The target was UPF0235 protein H2LOC_003170, from Methylocystaceae.

Target sequence: MAEPQAAWIAESDGVALWLRLTPKGGRDALEGVEQLSDGRSVVKARVRAAPEDGRANAALVELVAKALDTSKSAVSVVGGHTSRVKKLFIAGDAARIVKALAARLTPENH

Starting minibinder sequence: SIRRFYRRVLRRVIAAFRAFEAGEISAEEFHRRLAREGERLDRNWARGGAEFEELLAVLQVVRYYAEDAAEEGSEESYRKLLRKVREKRRRLEQ

Backbone model:
């Protein structure tokens, strides 16, 4: 299955989202979109939580849920469990979620 | 079976930990081996349930430190990795 070039994709029951997570990053933040060397786009994310015992993944789920004003149960890690590049799925109204992501993380003109 | 699959992945992970501790493989090779096993677990995580959770958690931690060591190459990053490998191997072997 081909990986998309965009950091998020609308699906019928939600949105798929790719992020690169830095644990022990000093703060919990979504820091915009970056392009990986293989051409994929991901959302940069950092969390204060350490990687131990699933804490960084849990903190990431909370961070994304808060940023999108949705419940934690709507956000799940669906790929990259042991990798820094992770795939999340956000259940819900895909159009609303995409608008919220774009509003918060639209790349600045450079 | 999914239990047999899990035990094979676990065996390869523990073997990689031991090889790295013994100085038999580099941090880069260690990272590659762990990445392969992490991918195998990801492809099957929905089938594994709670049984997979501990190994996923261990691999996430150790891969984080292995990537740092492979990229930085510093004595400090290597020592952090080795300490985590020893700690987590003991946890996996009970």
């Amino acid at each position: 299955m081909a990986e998309p070039q965009a950091a998020w994709i609308a699906e019928s029951d939600g949105v798929a989202l790719w992020l690169r997570l830095t644990p022990k990053g000093g703060r919990d933040a979504l820091e915009g979109v970056e392009q990986l060397s293989d051409g994929r786009s991901v959302v940069k994310a950092r969390v204060r939580a350490a990687p131990e015992d699933g804490r960084a993944n849990a903190a990431l789920v909370e961070l994304v849920a808060k940023a999108l004003d949705t419940s934690k149960s709507a956000v799940s890690v669906v790929g990259g469990h042991t990798s820094r590049v992770k795939k999340l799925f956000i259940a819900g109204d895909a159009a609303r979620i995409v608008k919220a992501l774009a509003a918060r993380l639209t790349p600045e003109n450079h | 079976s999914i239990r047999r699959f899990y035990r094979r992945v676990l065996r390869r992970v523990i073997a990689a930990f031991r090889a790295f501790e013994a100085g038999e493989i580099s941090a880069e090779e260690f990272h590659r081996r762990l990445a392969r096993e992490g991918e195998r677990l990801d492809r099957n995580w929905a089938r594994g349930g709670a049984e997979f959770e501990e190994l996923l958690a261990v691999l996430q931690v150790v891969r984080y430190y292995a990537e740092d060591a492979a990229e930085e190459g510093s004595e400090e990053s290597y020592r952090k990795l080795l300490r985590k490998v020893r700690e987590k191997r003991r946890r996996l072997e009970q």

All structures and binding changes described here were computed predictions, not experimental observations.

The first step put valine in place of Ala57 and leucine in place of Tyr64, both in the binder's third helix, and was expected to reduce affinity. Ala57 had made no lasting contact, whereas Tyr64 had rested against the target's Pro23, Pro51 and Arg84, with a backbone hydrogen bond to the arginine. The variant could not be placed reliably, and neither change could be blamed alone. The starting sequence remained the working design.

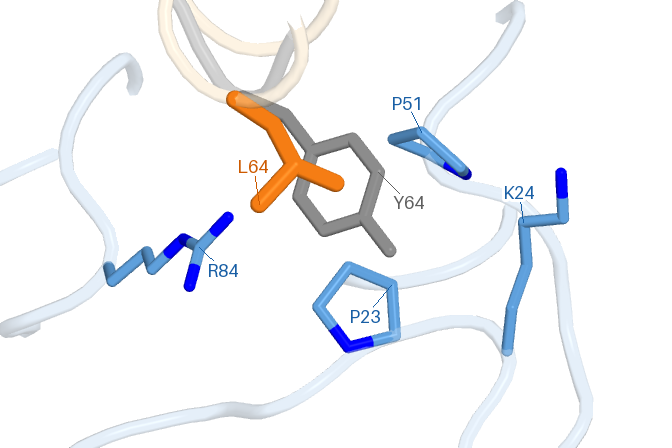
Leucine in place of Tyr64, overlaid on the earlier pose near Pro23, Lys24, Pro51 and Arg84, with the old side chain gray, the new one orange and target residues blue. Throughout, dashed lines are the polar contacts of just the one model drawn; a bond that most other predictions lack is treated as absent in the text.

With glutamate in place of Asp68, also in helix 3, the binder was predicted to bind more weakly. The aspartate had formed a salt bridge with the target's Arg84. Although the rejected variant's pose was uncertain, its charge was unchanged, suggesting that side-chain length mattered here.

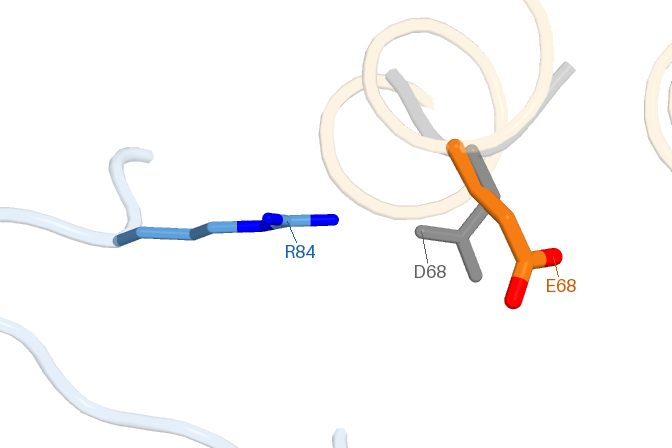
Glutamate in place of Asp68, beside the target's Arg84.

Proline in place of Ala27, together with methionine in place of Leu56, was predicted to improve binding, and both entered the working design. Position 27, in helix 2, had no stable target contact with either residue. In helix 3, methionine lay against the target's His81 and Thr82 as leucine had. Its flexible chain may have fitted better, but its effect was not isolated.

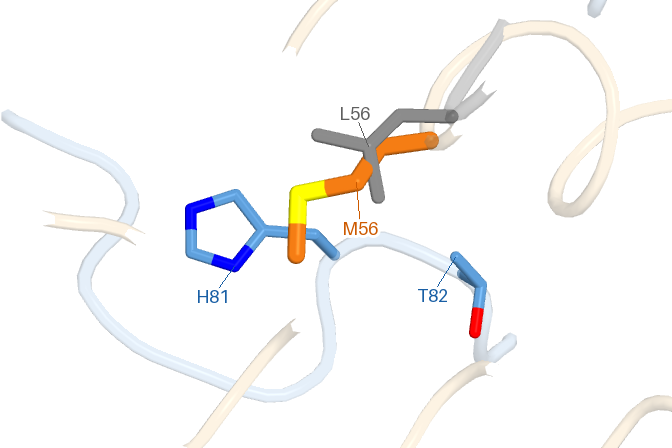
Methionine in place of Leu56, with the target's His81 and Thr82.

The modelled interaction got much weaker with aspartate in place of Met56 and threonine in place of Gln60, and the pair was dropped. Gln60, in helix 3, had hydrogen-bonded to the target's Asn57 and Lys86 and touched Thr82. No dependable pose emerged. Threonine may have been too short for those bonds, and aspartate a poor substitute for methionine's nonpolar packing.

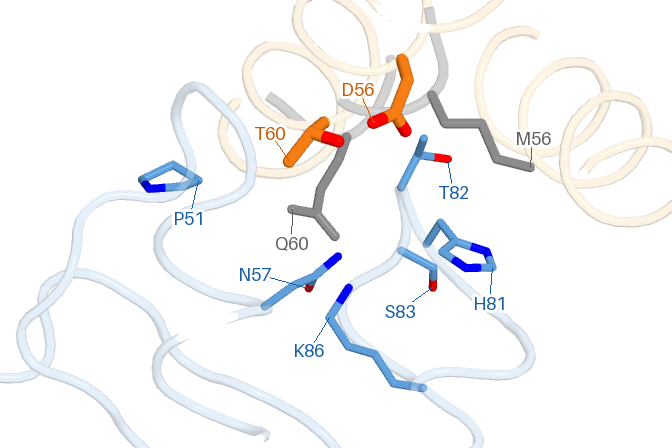
Threonine in place of Gln60 and aspartate in place of Met56, among the target's Pro51, Asn57, His81, Thr82, Ser83 and Lys86.

Threonine in place of Ser74 was expected to enhance affinity and was kept. Neither residue at this binder loop position engaged the target steadily, so the contacts offered no explanation.

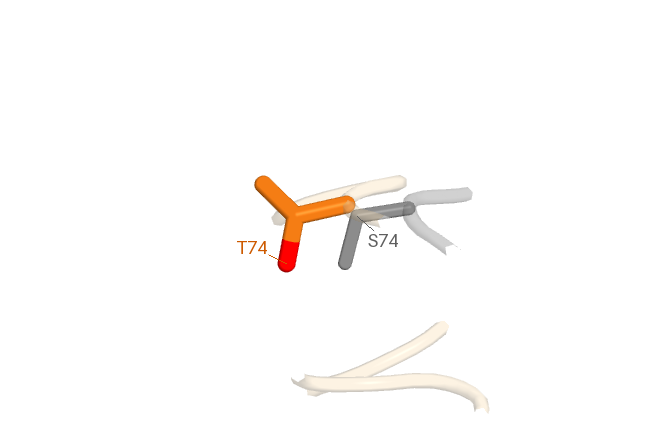
Threonine in place of Ser74, with no target residue near enough to show.

Valine in place of Tyr64 was predicted to impair binding severely and was not adopted. The tyrosine had spanned the target's Pro23, Lys24, Pro51 and Arg84, while its backbone hydrogen-bonded to Arg84. The variant had no well-defined pose, and this version of the binder may have depended on the ring's reach.

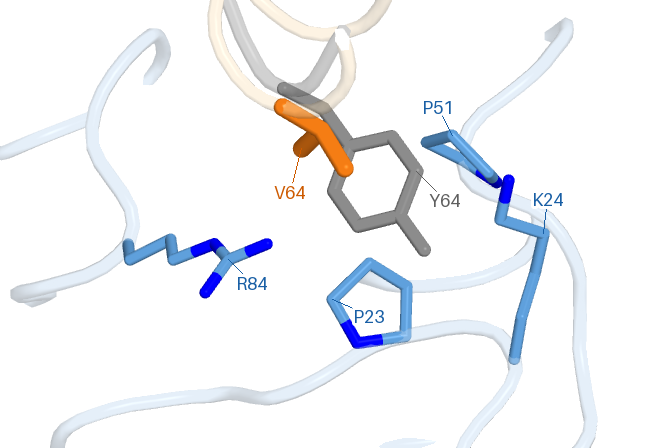
Valine in place of Tyr64, near the target's Pro23, Lys24, Pro51 and Arg84.

The next step, isoleucine in place of Leu59 and alanine in place of Val61, was expected to help, and both changes were retained. These helix 3 positions still touched the target's Thr82 and Glu52, respectively, and the binder's Tyr65 gained contact with Glu52. Meanwhile, binder Arg63 lost contact with target Ser83, and the target's Arg84 lost its hydrogen bond to the Tyr64 backbone and its salt bridge with Asp68. The smaller alanine may have let the helix settle differently, though the contacts did not clearly explain the gain.

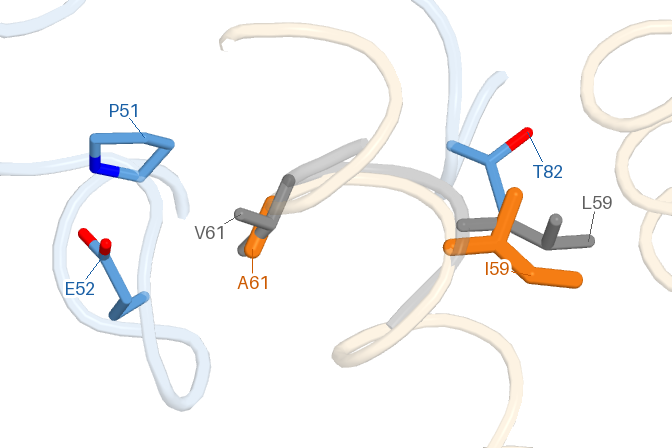
Alanine in place of Val61 and isoleucine in place of Leu59, with the target's Pro51, Glu52 and Thr82.

A binder with glutamate in place of Trp45 and tryptophan in place of Ala61 was predicted to bind far more weakly and was set aside. Trp45, in helix 2, had lain against the target's Val78 and His81 and hydrogen-bonded to the Val78 backbone. The new pose was unresolved. A bulky ring at position 61 could have crowded the target's Glu52, but the two effects were not separated.

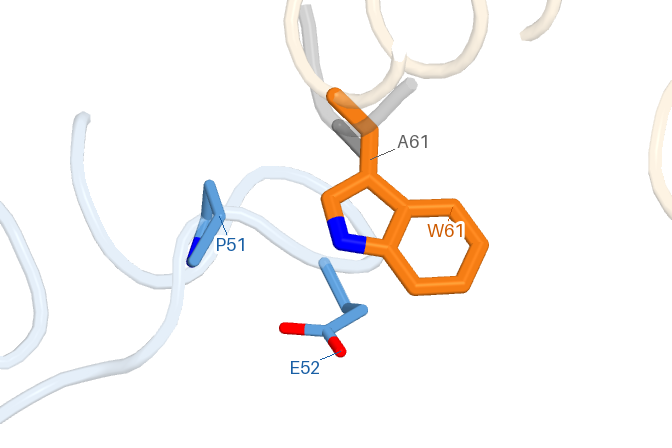
Tryptophan in place of Ala61, by the target's Pro51 and Glu52.

Methionine in place of Glu39 and serine in place of Asp42, both in helix 2, were expected to hurt considerably. Glu39 had only grazed the target's Thr82. Asp42 had nestled against target Gly79 and Gly80, hydrogen-bonding to the backbone of Gly80 and His81 and to the histidine itself. The discarded variant could not be positioned with confidence, but losing that carboxylate seemed the likelier cause.

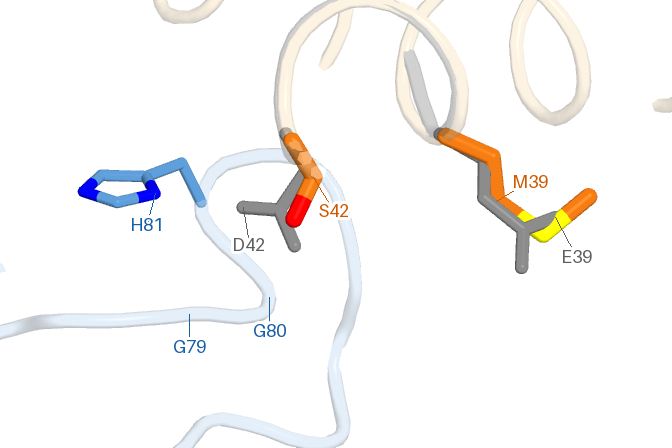
Serine in place of Asp42 and methionine in place of Glu39, overlaid on the earlier pose near the target's Gly79, Gly80 and His81.

When valine in place of Tyr64 was tried again, the modelled interaction got stronger, and the change joined the working design. Valine kept the nonpolar contacts with the target's Pro23 and Pro51 while giving up Lys24 and Arg84. Since the earlier attempt, the binder had acquired Ile59 and Ala61 and lost the backbone hydrogen bond at position 64. That altered seating may have favored a compact side chain against the prolines.

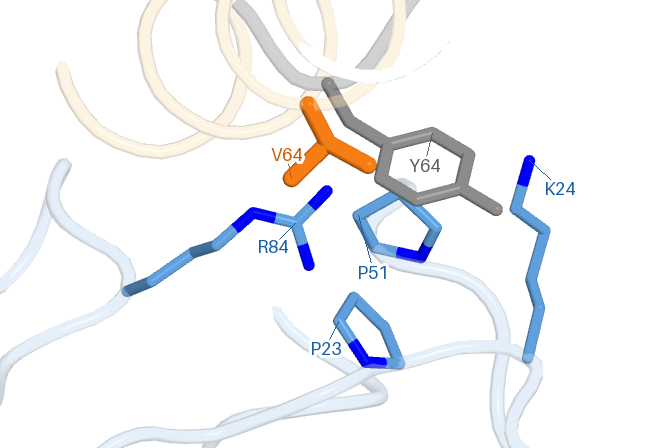
Valine in place of Tyr64, shown with the target's Pro23, Lys24, Pro51 and Arg84.

Asparagine in place of Glu67, in helix 3, was expected to reduce affinity sharply, so glutamate stayed. It had formed a salt bridge with the target's Arg84, which a shorter, neutral amide could not reproduce. That loss was the probable cause, although the variant's pose was uncertain.

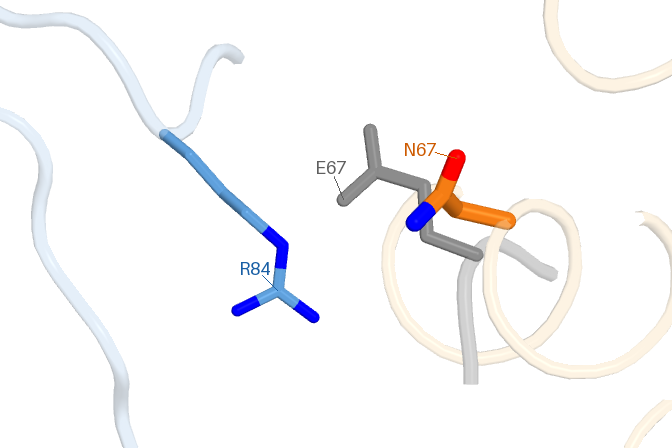
Asparagine in place of Glu67, overlaid on the earlier pose beside the target's Arg84.

Glutamine in place of Arg63 was predicted to impair binding greatly and was rejected. From helix 3, the arginine had hydrogen-bonded to both the backbone and the side chain of the target's Thr82. No reliable complex was obtained with glutamine, which perhaps lacked the reach and hydrogen-bond donors of arginine.

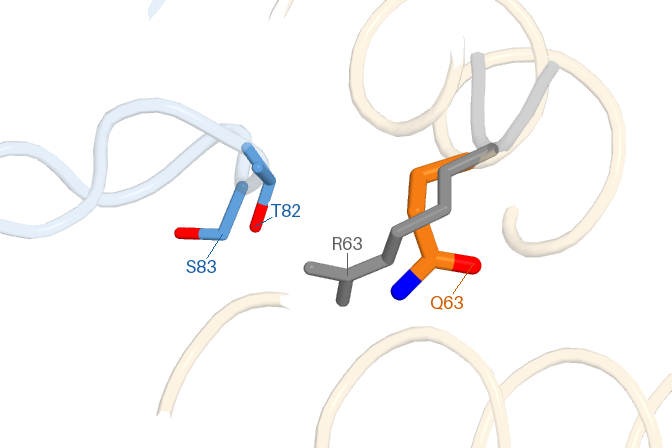
Glutamine in place of Arg63, near the target's Thr82 and Ser83.

With phenylalanine in place of Ile59 and glutamate in place of Asp68, the modelled interaction became much weaker, and neither was kept. Ile59 had touched the target's Thr82, and Asp68 was again paired with target Arg84. The variant's placement was unclear. The ring may have been too large, but the glutamate had already been unfavorable alone.

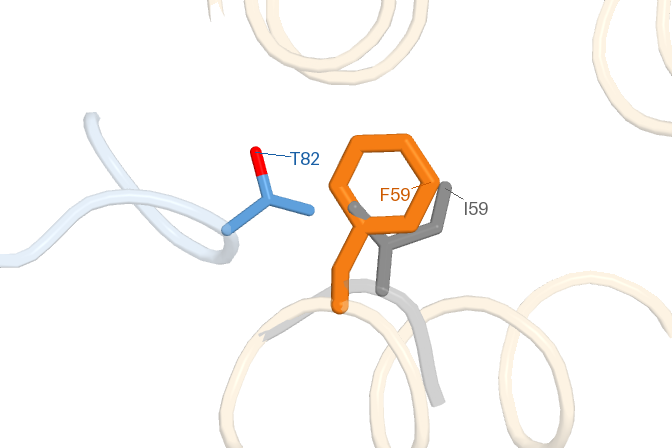
Phenylalanine in place of Ile59, next to the target's Thr82.

Aspartate in place of Glu39, combined with glutamate in place of Met56, was expected to hurt badly and was also dropped. Glu39 had no persistent target contact, while Met56 had covered the target's His81 and Thr82. Although no trustworthy pose resulted, this second pairing with an acid at position 56 suggested that the site disfavored negative charge.

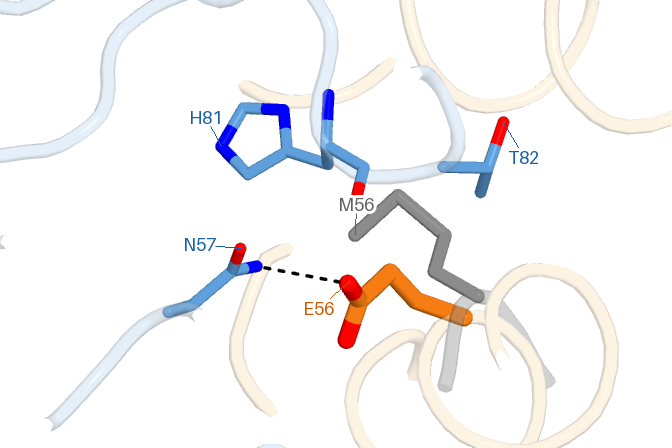
Glutamate in place of Met56, near the target's Asn57, His81 and Thr82.

Aspartate in place of Ala61 and tyrosine in place of Val64 gave a binder predicted to bind much more weakly, leaving the working design unchanged. Asp61 hydrogen-bonded to the backbone of the target's Glu52 but lost alanine's contact with Pro51. Tyr64 added the target's Arg84 to its proline contacts, and binder Ala57 lost touch with target Asp53. Placing a carboxylate beside the acidic Glu52 and Asp53 may have cost more than the new bond repaid, and the change also undid the favorable valine.

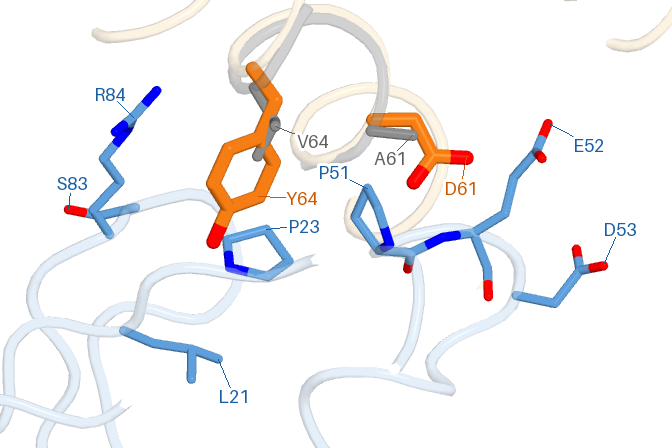
Tyrosine in place of Val64 and aspartate in place of Ala61, among the target's Leu21, Pro23, Pro51, Glu52, Asp53, Ser83 and Arg84.

Phenylalanine in place of Met56 was expected to reduce affinity, and methionine was retained. Both met the target's His81 and Thr82, so the contacts did not explain the difference. A rigid ring may simply have fitted less well than a flexible chain.

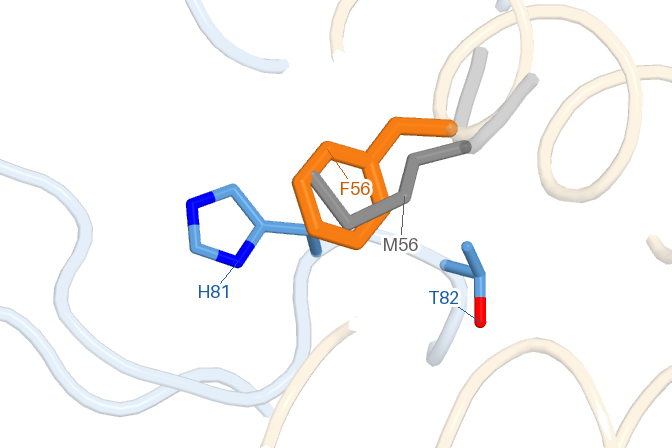
Phenylalanine in place of Met56, against the target's His81 and Thr82.

With alanine in place of Trp45 and phenylalanine in place of Gln60, the binder was predicted to bind far more tightly, and this became the working design. Ala45 only brushed the target's His81, on which tryptophan had rested. Phe60 gave up glutamine's hydrogen bonds to target Asn57 and Lys86 but packed among Pro23, Pro51, Thr82, Ser83, Arg84 and Lys86. Binder Arg63 lost its bond to the Thr82 side chain. Burial of the ring against prolines and the nonpolar stems of basic residues plausibly drove the gain, though neither change was tested alone.

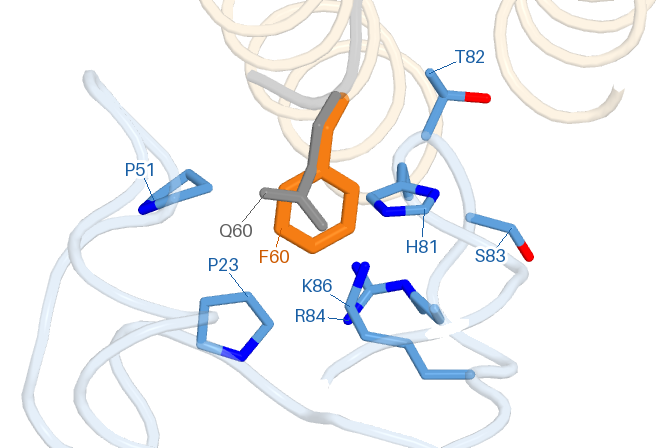
Phenylalanine in place of Gln60, among the target's Pro23, Pro51, His81, Thr82, Ser83, Arg84 and Lys86.

Tryptophan in place of Asp42 and glutamine in place of Tyr65 were predicted to impair binding strongly and were not carried forward. Asp42 had kept its hydrogen bonds to the target's Gly80 and His81. Tyr65, in helix 3, had lain on target Pro51 and Glu52 and hydrogen-bonded to the glutamate. The variant had no convincing pose, and losing either the carboxylate or the tyrosine ring could have been responsible.

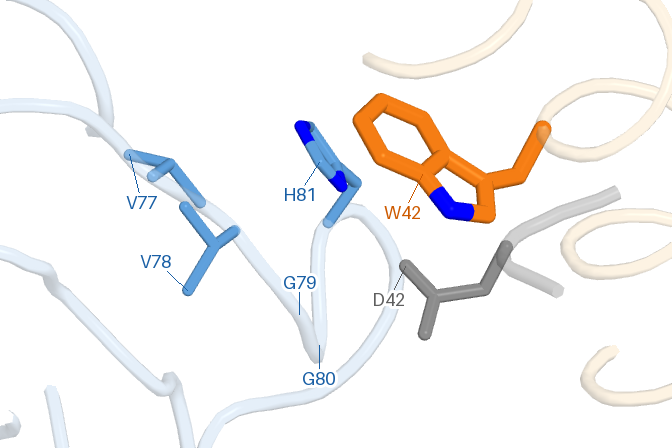
Tryptophan in place of Asp42, along the target's Val77, Val78, Gly79, Gly80 and His81.

The best design overall carried Pro27, Ala45, Met56, Ile59, Phe60, Ala61, Val64 and Thr74. It had a confidently modelled interface and was predicted to bind far more tightly than the starting design.

Final sequence: SIRRFYRRVLRRVIAAFRAFEAGEISPEEFHRRLAREGERLDRNAARGGAEFEELMAVIFAVRVYAEDAAEEGTEESYRKLLRKVREKRRRLEQ

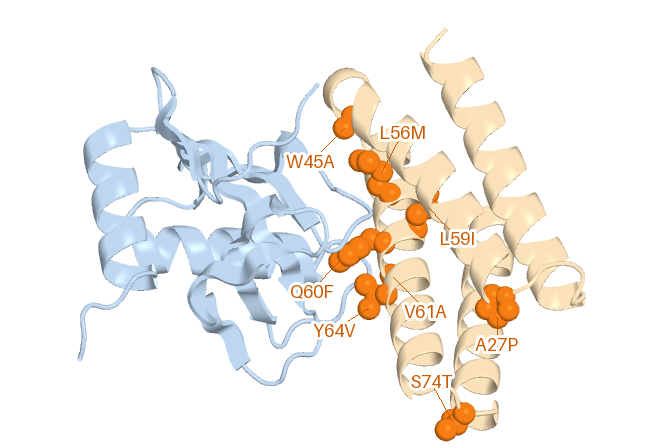
The final complex, with the target pale blue, the binder pale orange and side chains that differ from the start as orange spheres.

The predictions favored a nonpolar face on the binder's third helix. It comprised an aromatic ring at position 60 between the target's prolines and its Thr82–Lys86 stretch, flexible methionine at 56 against His81 and Thr82, and an aliphatic residue at 59 on Thr82. Small side chains suited 61 and 64 near the target's Pro51, although valine at 64 was favored only once Ile59 and Ala61 were present.

Around this face, the predictions favored keeping the binder's polar contacts: Asp42 to the target's Gly80 and His81, Arg63 to the Thr82 backbone, and Glu67 and Asp68 to Arg84. Binder Tyr65, Lys84 and Lys88 engaged the target's Glu52, though the lysines were never varied. Changes to avoid were removing the charge at binder position 63 or 67, lengthening Asp68 and putting phenylalanine at 56. Acids at 56 or 61, large rings at 59 or 61 and replacements for Asp42 also appeared unfavorable, but were tested only alongside other changes.